A binder for this site on a bacterial carbohydrate-binding domain-containing protein faces a mixed chemical problem. Strands offer backbone groups and small hydrophobic side chains, while histidines and acidic loop residues lie close by. Covering the greasy parts means displacing water from polar groups, which then need new partners.

The target sequence is: MAFKVRLFPGAPDYETLHVAKLTCFPLETRDYRPYSQVRICFAADALHLQFLSFESKPLPDSRMEAILQFLDAGPPLRLSLQADGASMASAGDGSEPLDGVLVHTFEGEDLQGVYWGGNIIVSSHILGRCASGFSALPGATFRGNFYKTCENSRRPHYGCFFPADFSLSREDPRNFGEFVVIDY

The starting nanobody is: QVQLQQSGGGLVQAGGSLRLSCAASGRTSSIYVMGWFRQAPGKEREFVGGILWEGGYTTYADSVRGRFTISRDDAKATVYLQMNSLKPEDTAVYYCATGRILTNNGLIDKYAIWGQGTQVTVSS

In silico complex, binder last:
Amino acid sequence: MAFKVRLFPGAPDYETLHVAKLTCFPLETRDYRPYSQVRICFAADALHLQFLSFESKPLPDSRMEAILQFLDAGPPLRLSLQADGASMASAGDGSEPLDGVLVHTFEGEDLQGVYWGGNIIVSSHILGRCASGFSALPGATFRGNFYKTCENSRRPHYGCFFPADFSLSREDPRNFGEFVVIDY
Amino acid sequence: QVQLQQSGGGLVQAGGSLRLSCAASGRTSSIYVMGWFRQAPGKEREFVGGILWEGGYTTYADSVRGRFTISRDDAKATVYLQMNSLKPEDTAVYYCATGRILTNNGLIDKYAIWGQGTQVTVSS
Repeated sequence: MAFKVRLFPGAPDYETLHVAKLTCFPLETRDYRPYSQVRICFAADALHLQFLSFESKPLPDSRMEAILQFLDAGPPLRLSLQADGASMASAGDGSEPLDGVLVHTFEGEDLQGVYWGGNIIVSSHILGRCASGFSALPGATFRGNFYKTCENSRRPHYGCFFPADFSLSREDPRNFGEFVVIDY
Repeated sequence: QVQLQQSGGGLVQAGGSLRLSCAASGRTSSIYVMGWFRQAPGKEREFVGGILWEGGYTTYADSVRGRFTISRDDAKATVYLQMNSLKPEDTAVYYCATGRILTNNGLIDKYAIWGQGTQVTVSS
């Protein structure tokens, strides 16, 4: 079943978005499964993504990541945020960071607990480098996955939204699920 | 290459308002991010806020959120910093700069081209 990604004609309303819940931890043996989630939408001239992890005491290199492949067999867009605030946005075959991206990090506490996260906004001009020929119109589909990982030996964990085989690259298409753009 | 020319600034009483301008010239098609920073006497230059050129998305430092607004005029390649409800703590030299990535924590080393600075003084 495809995950629904809203298209807004104007400013997005994040509170109305379907929430991708990262609850699959296929390698976990010590019951460390910090609840994490992603909100994603297209607005006017940008892709919006919000990472949110209710990981109360994250190690600095604890990380959330999105891998999005907009064109069949095309190069992916890679977005990531670490608990220490480090971020990355890259696309295509190169490893160079994308220019013209907004990253807004945050931390706090609500009724669910202590959290960290951030919003990443990628303008449509920049998106064209990895999504040339893709149009975020209602009914359009694309593939990818969301991950919550930490490779630190003190508290390693490997979480995903769509079920994933972590012996494969997180960019391997066998780890991807389907997204569909909607306007409702 | 891009050149940045600042204007505005001056002396204002606490609670007052002021608008700073930062006009870009040269290869303005290469502008991705415009940021505002400020430096008070004896302190390090700190991030105030910024704007992602395409789409006009903004972010602000916590100390100015709700009081300062950044906007742009695409045709003039100019950004504005509207400062309302000014406090004596806002007294500083204000700088605009072009950068590669916009973050709410500033990342000053990601900004390569800087305006000349303008003094803002807020009296009590």

Numbering is sequential along each chain and follows no antibody scheme. All structures and binding outcomes here come from prediction, and none has been measured. Each round mutates the parent, the best design so far.

## Round 1: Arg100Trp

Arg100Trp, in CDR3, is predicted to destabilize the complex severely. The arginine forms a salt bridge with target Asp99 and a backbone hydrogen bond with target Gly100. With tryptophan, the binder cannot be placed reliably, perhaps because the charge is lost or the ring fits poorly.

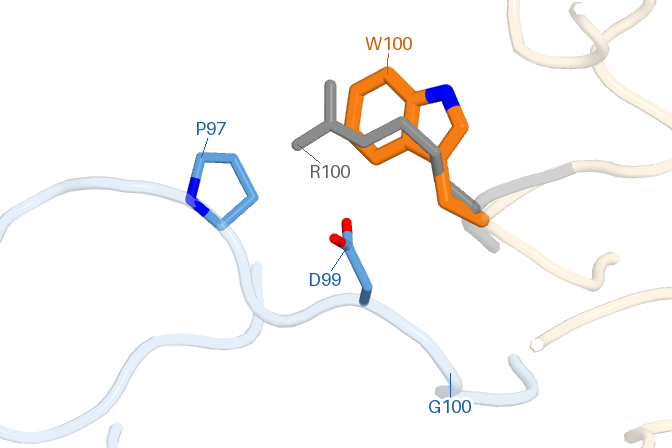
Arg100Trp laid onto the parent's pose, with the old side chain gray, the new one orange, and target Pro97, Asp99 and Gly100 blue. Dashes in these pictures mark polar contacts in a single prediction; the text goes by what most predictions agree on, which may be fewer bonds.

## Round 2: Ile101Asp

With Ile101Asp, also in CDR3, the modelled interaction gets much weaker. Isoleucine rests against target Val101, whereas the aspartate variant finds no convincing binding mode. Burying a carboxylate against a hydrophobic side chain is probably too costly.

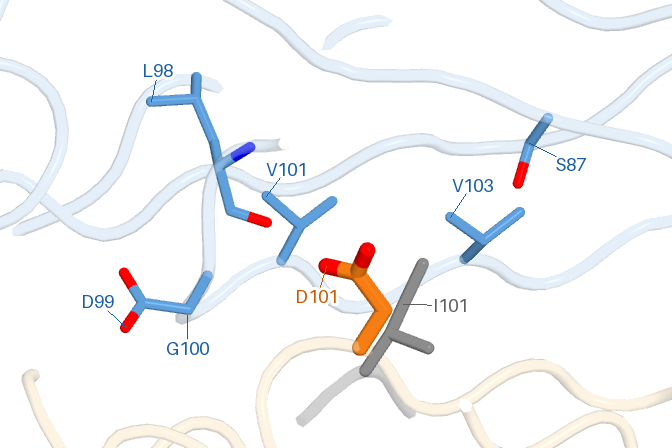
Ile101Asp with target Ser87, Asp99, Val101 and Val103.

## Round 3: Tyr57Pro

The CDR2 mutation Tyr57Pro greatly weakens the modelled interaction. Tyrosine covers target Ala46, His48 and Ile121 and hydrogen-bonds to the histidine. Proline only grazes target Leu102, and binder Glu54 loses its contacts with target Ser123 and the His125 backbone. Uncovering the patch is a likely cause, and proline may also strain the backbone.

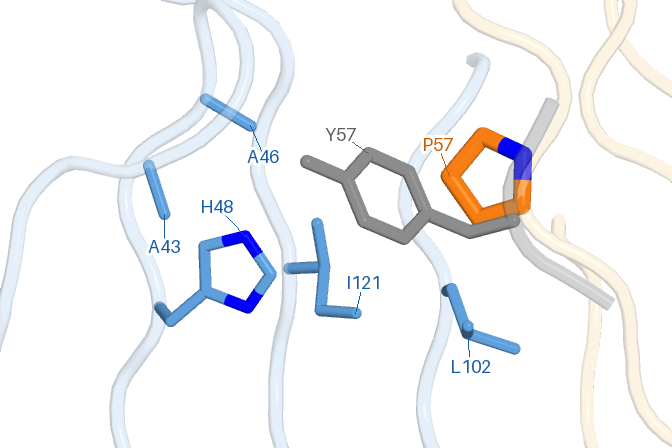
Tyr57Pro with target Ala46, His48, Leu102 and Ile121.

## Round 4: Ile101Leu

Ile101Leu leaves predicted stability essentially unchanged, so the parent stays. Leucine keeps the contact with target Val101, suggesting that hydrophobicity matters more here than branching. Binder Glu54 loses the same contacts as in round 3, so these appear dispensable.

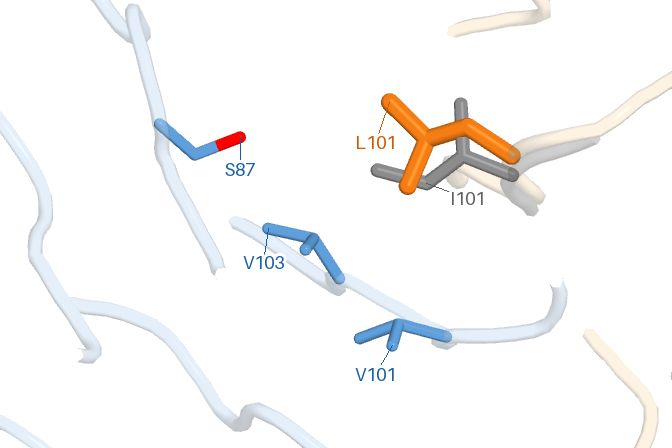
Ile101Leu with target Ser87, Val101 and Val103.

## Round 5: Tyr57Phe

Tyr57Phe is predicted to stabilize the complex and is carried forward. Removing the hydroxyl gives up the hydrogen bond to target His48, but the ring keeps its packing partners and adds target Ala44. The same binder Glu54 contacts disappear again. This largely nonpolar patch seems to suit a bare ring better than a phenol.

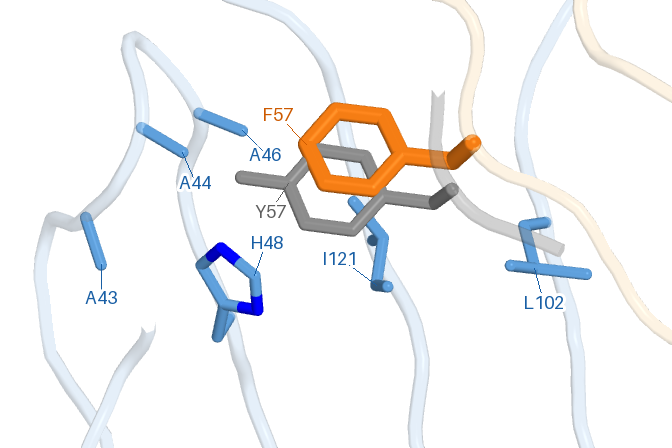
Tyr57Phe with target Ala44, Ala46, His48 and Ile121.

## Round 6: Asn104Ser

After Asn104Ser in CDR3, the modelled interaction is far weaker. Like asparagine, serine pairs its backbone with target Val103, lies against target His104 and hydrogen-bonds to target Thr105. The contacts do not explain the loss.

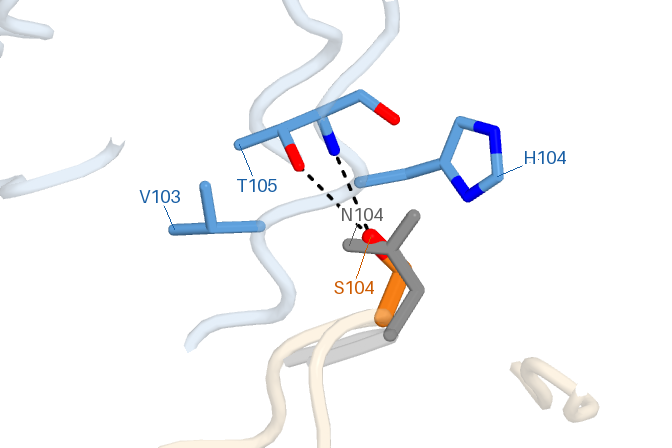
Asn104Ser with target Val103, His104 and Thr105.

## Round 7: Phe57Met

Phe57Met is predicted to destabilize the complex sharply. Methionine touches target Leu102 and Ile121 but leaves target Ala44, Ala46 and His48. The hydrogen bond to target His104 also shifts from binder Thr59 to binder Asn104. A flexible chain apparently cannot replace the ring's broad face.

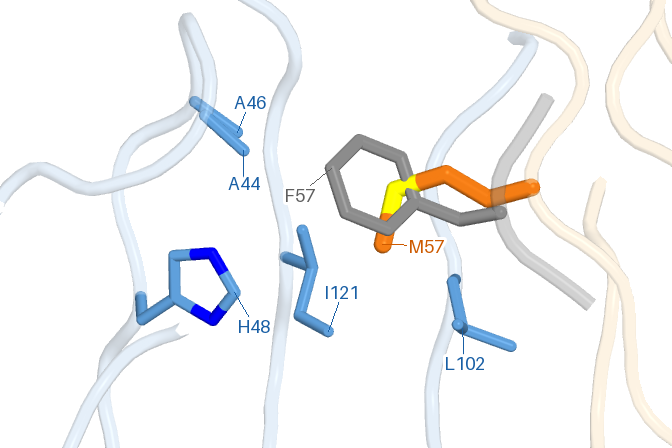
Phe57Met with target Ala44, Ala46, His48, Leu102 and Ile121.

## Round 8: Thr103Ser

With Thr103Ser in CDR3, the modelled interaction gets stronger, and this variant becomes the parent. Threonine hardly reaches target Val103, while serine hydrogen-bonds to its backbone. Shedding the methyl group may let the hydroxyl settle into a better position, although binder Asn104 loses one hydrogen bond to target Thr105.

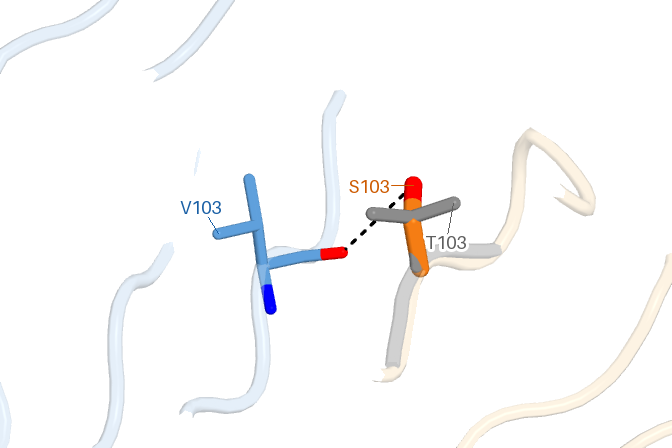
Thr103Ser with target Val103.

## Round 9: Tyr32Lys

Tyr32Lys, in CDR1, weakens the modelled interaction. In the parent, tyrosine contacts target Asp99, Gly100 and Ile126 and hydrogen-bonds to target Arg129. Lysine keeps the first two and adds target His125, but forms no salt bridge with the aspartate. Nearby packing rearranges, and binder Phe57 loses target Ala44. An opposite charge nearby evidently does not guarantee an ion pair.

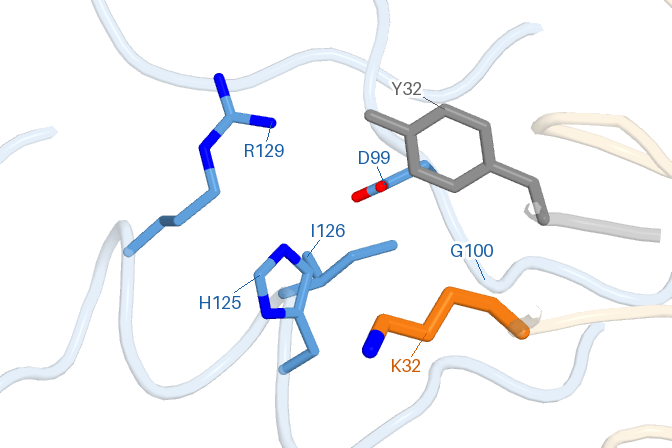
Tyr32Lys with target Asp99, Gly100, His125, Ile126 and Arg129.

## Round 10: Ser103Gly

Ser103Gly brings a large predicted destabilization. Glycine loses the hydrogen bond to the backbone of target Val103 and scarcely meets that residue, though binder Asn104 regains its bond to target Thr105. Both the missing hydroxyl and a more flexible backbone could contribute.

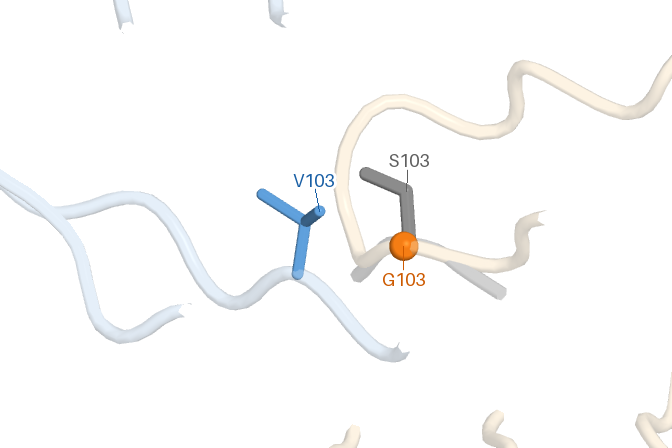
Ser103Gly with target Val103.

## Round 11: Phe57Ile

Phe57Ile makes the modelled interaction much weaker. Where phenylalanine spans target Ala44, Ala46, His48 and Ile121, isoleucine yields no dependable pose. Taken with proline and methionine, this suggests a need for aromatic shape beyond simple hydrophobicity.

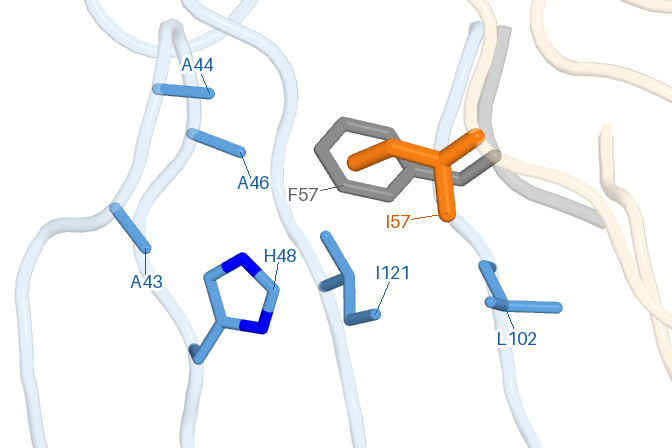
Phe57Ile with target Ala44, Ala46, His48 and Ile121.

## Round 12: Leu52Gln

Leu52Gln, in CDR2, is predicted to destabilize the complex greatly. The leucine lies against target Gly100, Val101 and Leu102, and with glutamine the binder's placement becomes uncertain. A polar amide probably finds too little here to repay its loss of water.

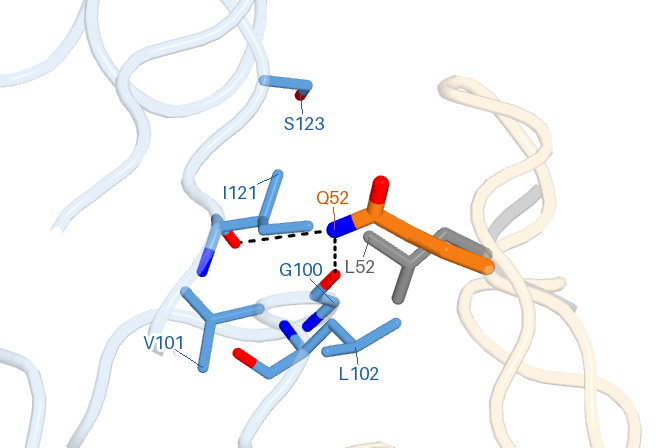
Leu52Gln with target Gly100, Val101, Leu102 and Ile121.

## Round 13: Arg100Leu

The modelled interaction gets far weaker with Arg100Leu. Leucine cannot reproduce the salt bridge to target Asp99, and no trustworthy pose emerges. Two differently shaped neutral replacements now fare alike, which points toward the charge as important.

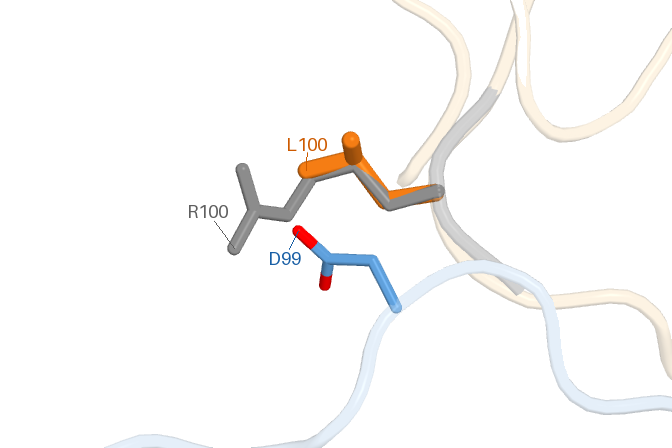
Arg100Leu laid onto the parent's pose, with target Asp99.

## Round 14: Leu102Val

Leu102Val, in CDR3, is predicted to stabilize the complex and is kept. Both residues make backbone hydrogen bonds to target Val101 and Val103 and touch target Leu102. Valine favors extended backbones, so it may steady this strand-like pairing.

The surroundings also shift: binder Tyr32, Val33 and Leu52 gain contacts with target His125, Leu102 and Ser123, respectively. Binder Glu54 slips off target His125, and binder Tyr32 and Ser103 lose their hydrogen bonds to target Arg129 and Val103. Serine's advantage may therefore involve more than that one bond.

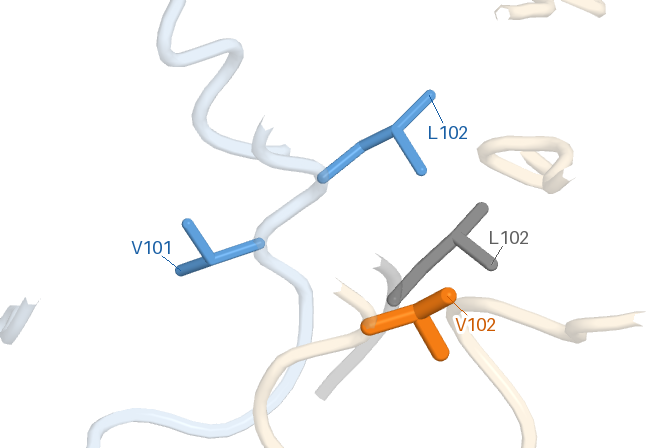
Leu102Val with target Val101 and Leu102.

## Round 15: Gly50Met

With Gly50Met in CDR2, the modelled interaction becomes much weaker. Glycine only brushes target Leu102, while methionine presses against it and target His104, which binder Phe47 now also touches. However, binder Val33 and Val102 both lose target Leu102, so the added bulk seems to displace more useful packing.

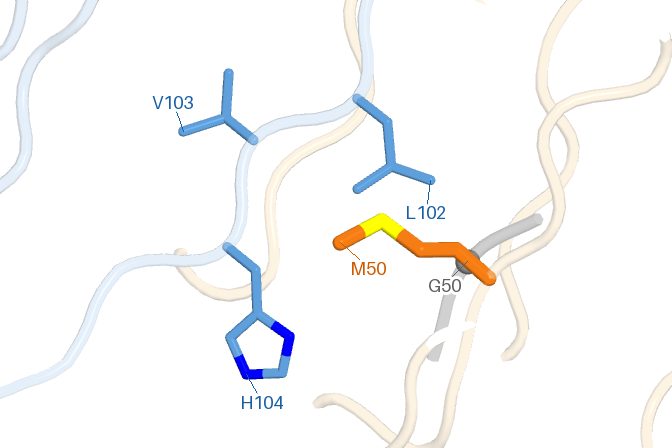
Gly50Met with target Leu102, Val103 and His104.

## The resulting design

The best design is the round 14 variant, which carries Tyr57Phe, Thr103Ser and Leu102Val. Its modelled interaction is far stronger than the starting nanobody's, and its interface is predicted with confidence.

Its sequence is: QVQLQQSGGGLVQAGGSLRLSCAASGRTSSIYVMGWFRQAPGKEREFVGGILWEGGFTTYADSVRGRFTISRDDAKATVYLQMNSLKPEDTAVYYCATGRIVSNNGLIDKYAIWGQGTQVTVSS

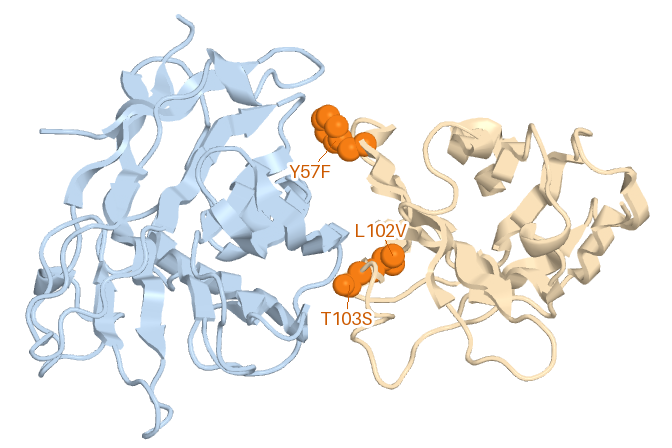
The whole final complex, with the target pale blue, the binder pale orange, and the side chains from Tyr57Phe, Leu102Val and Thr103Ser as orange spheres.

## What this target wants

The predictions favor a CDR3 that pairs its backbone with target residues Gly100, Val101 and Val103. Along that binder stretch, they favor arginine at 100 beside target Asp99, isoleucine or leucine at 101 against target Val101, valine at 102, serine at 103, and asparagine at 104 beside target His104 and Thr105.

Elsewhere on the binder, they favor phenylalanine at 57 over the patch around target Ala46 and Ile121, a hydrophobic leucine at 52, and tyrosine over lysine at 32. They disfavor neutral hydrophobic replacements at 100, aspartate at 101, glutamine at 52, loss of the aromatic ring at 57, glycine at 103, serine at 104 and added bulk at 50.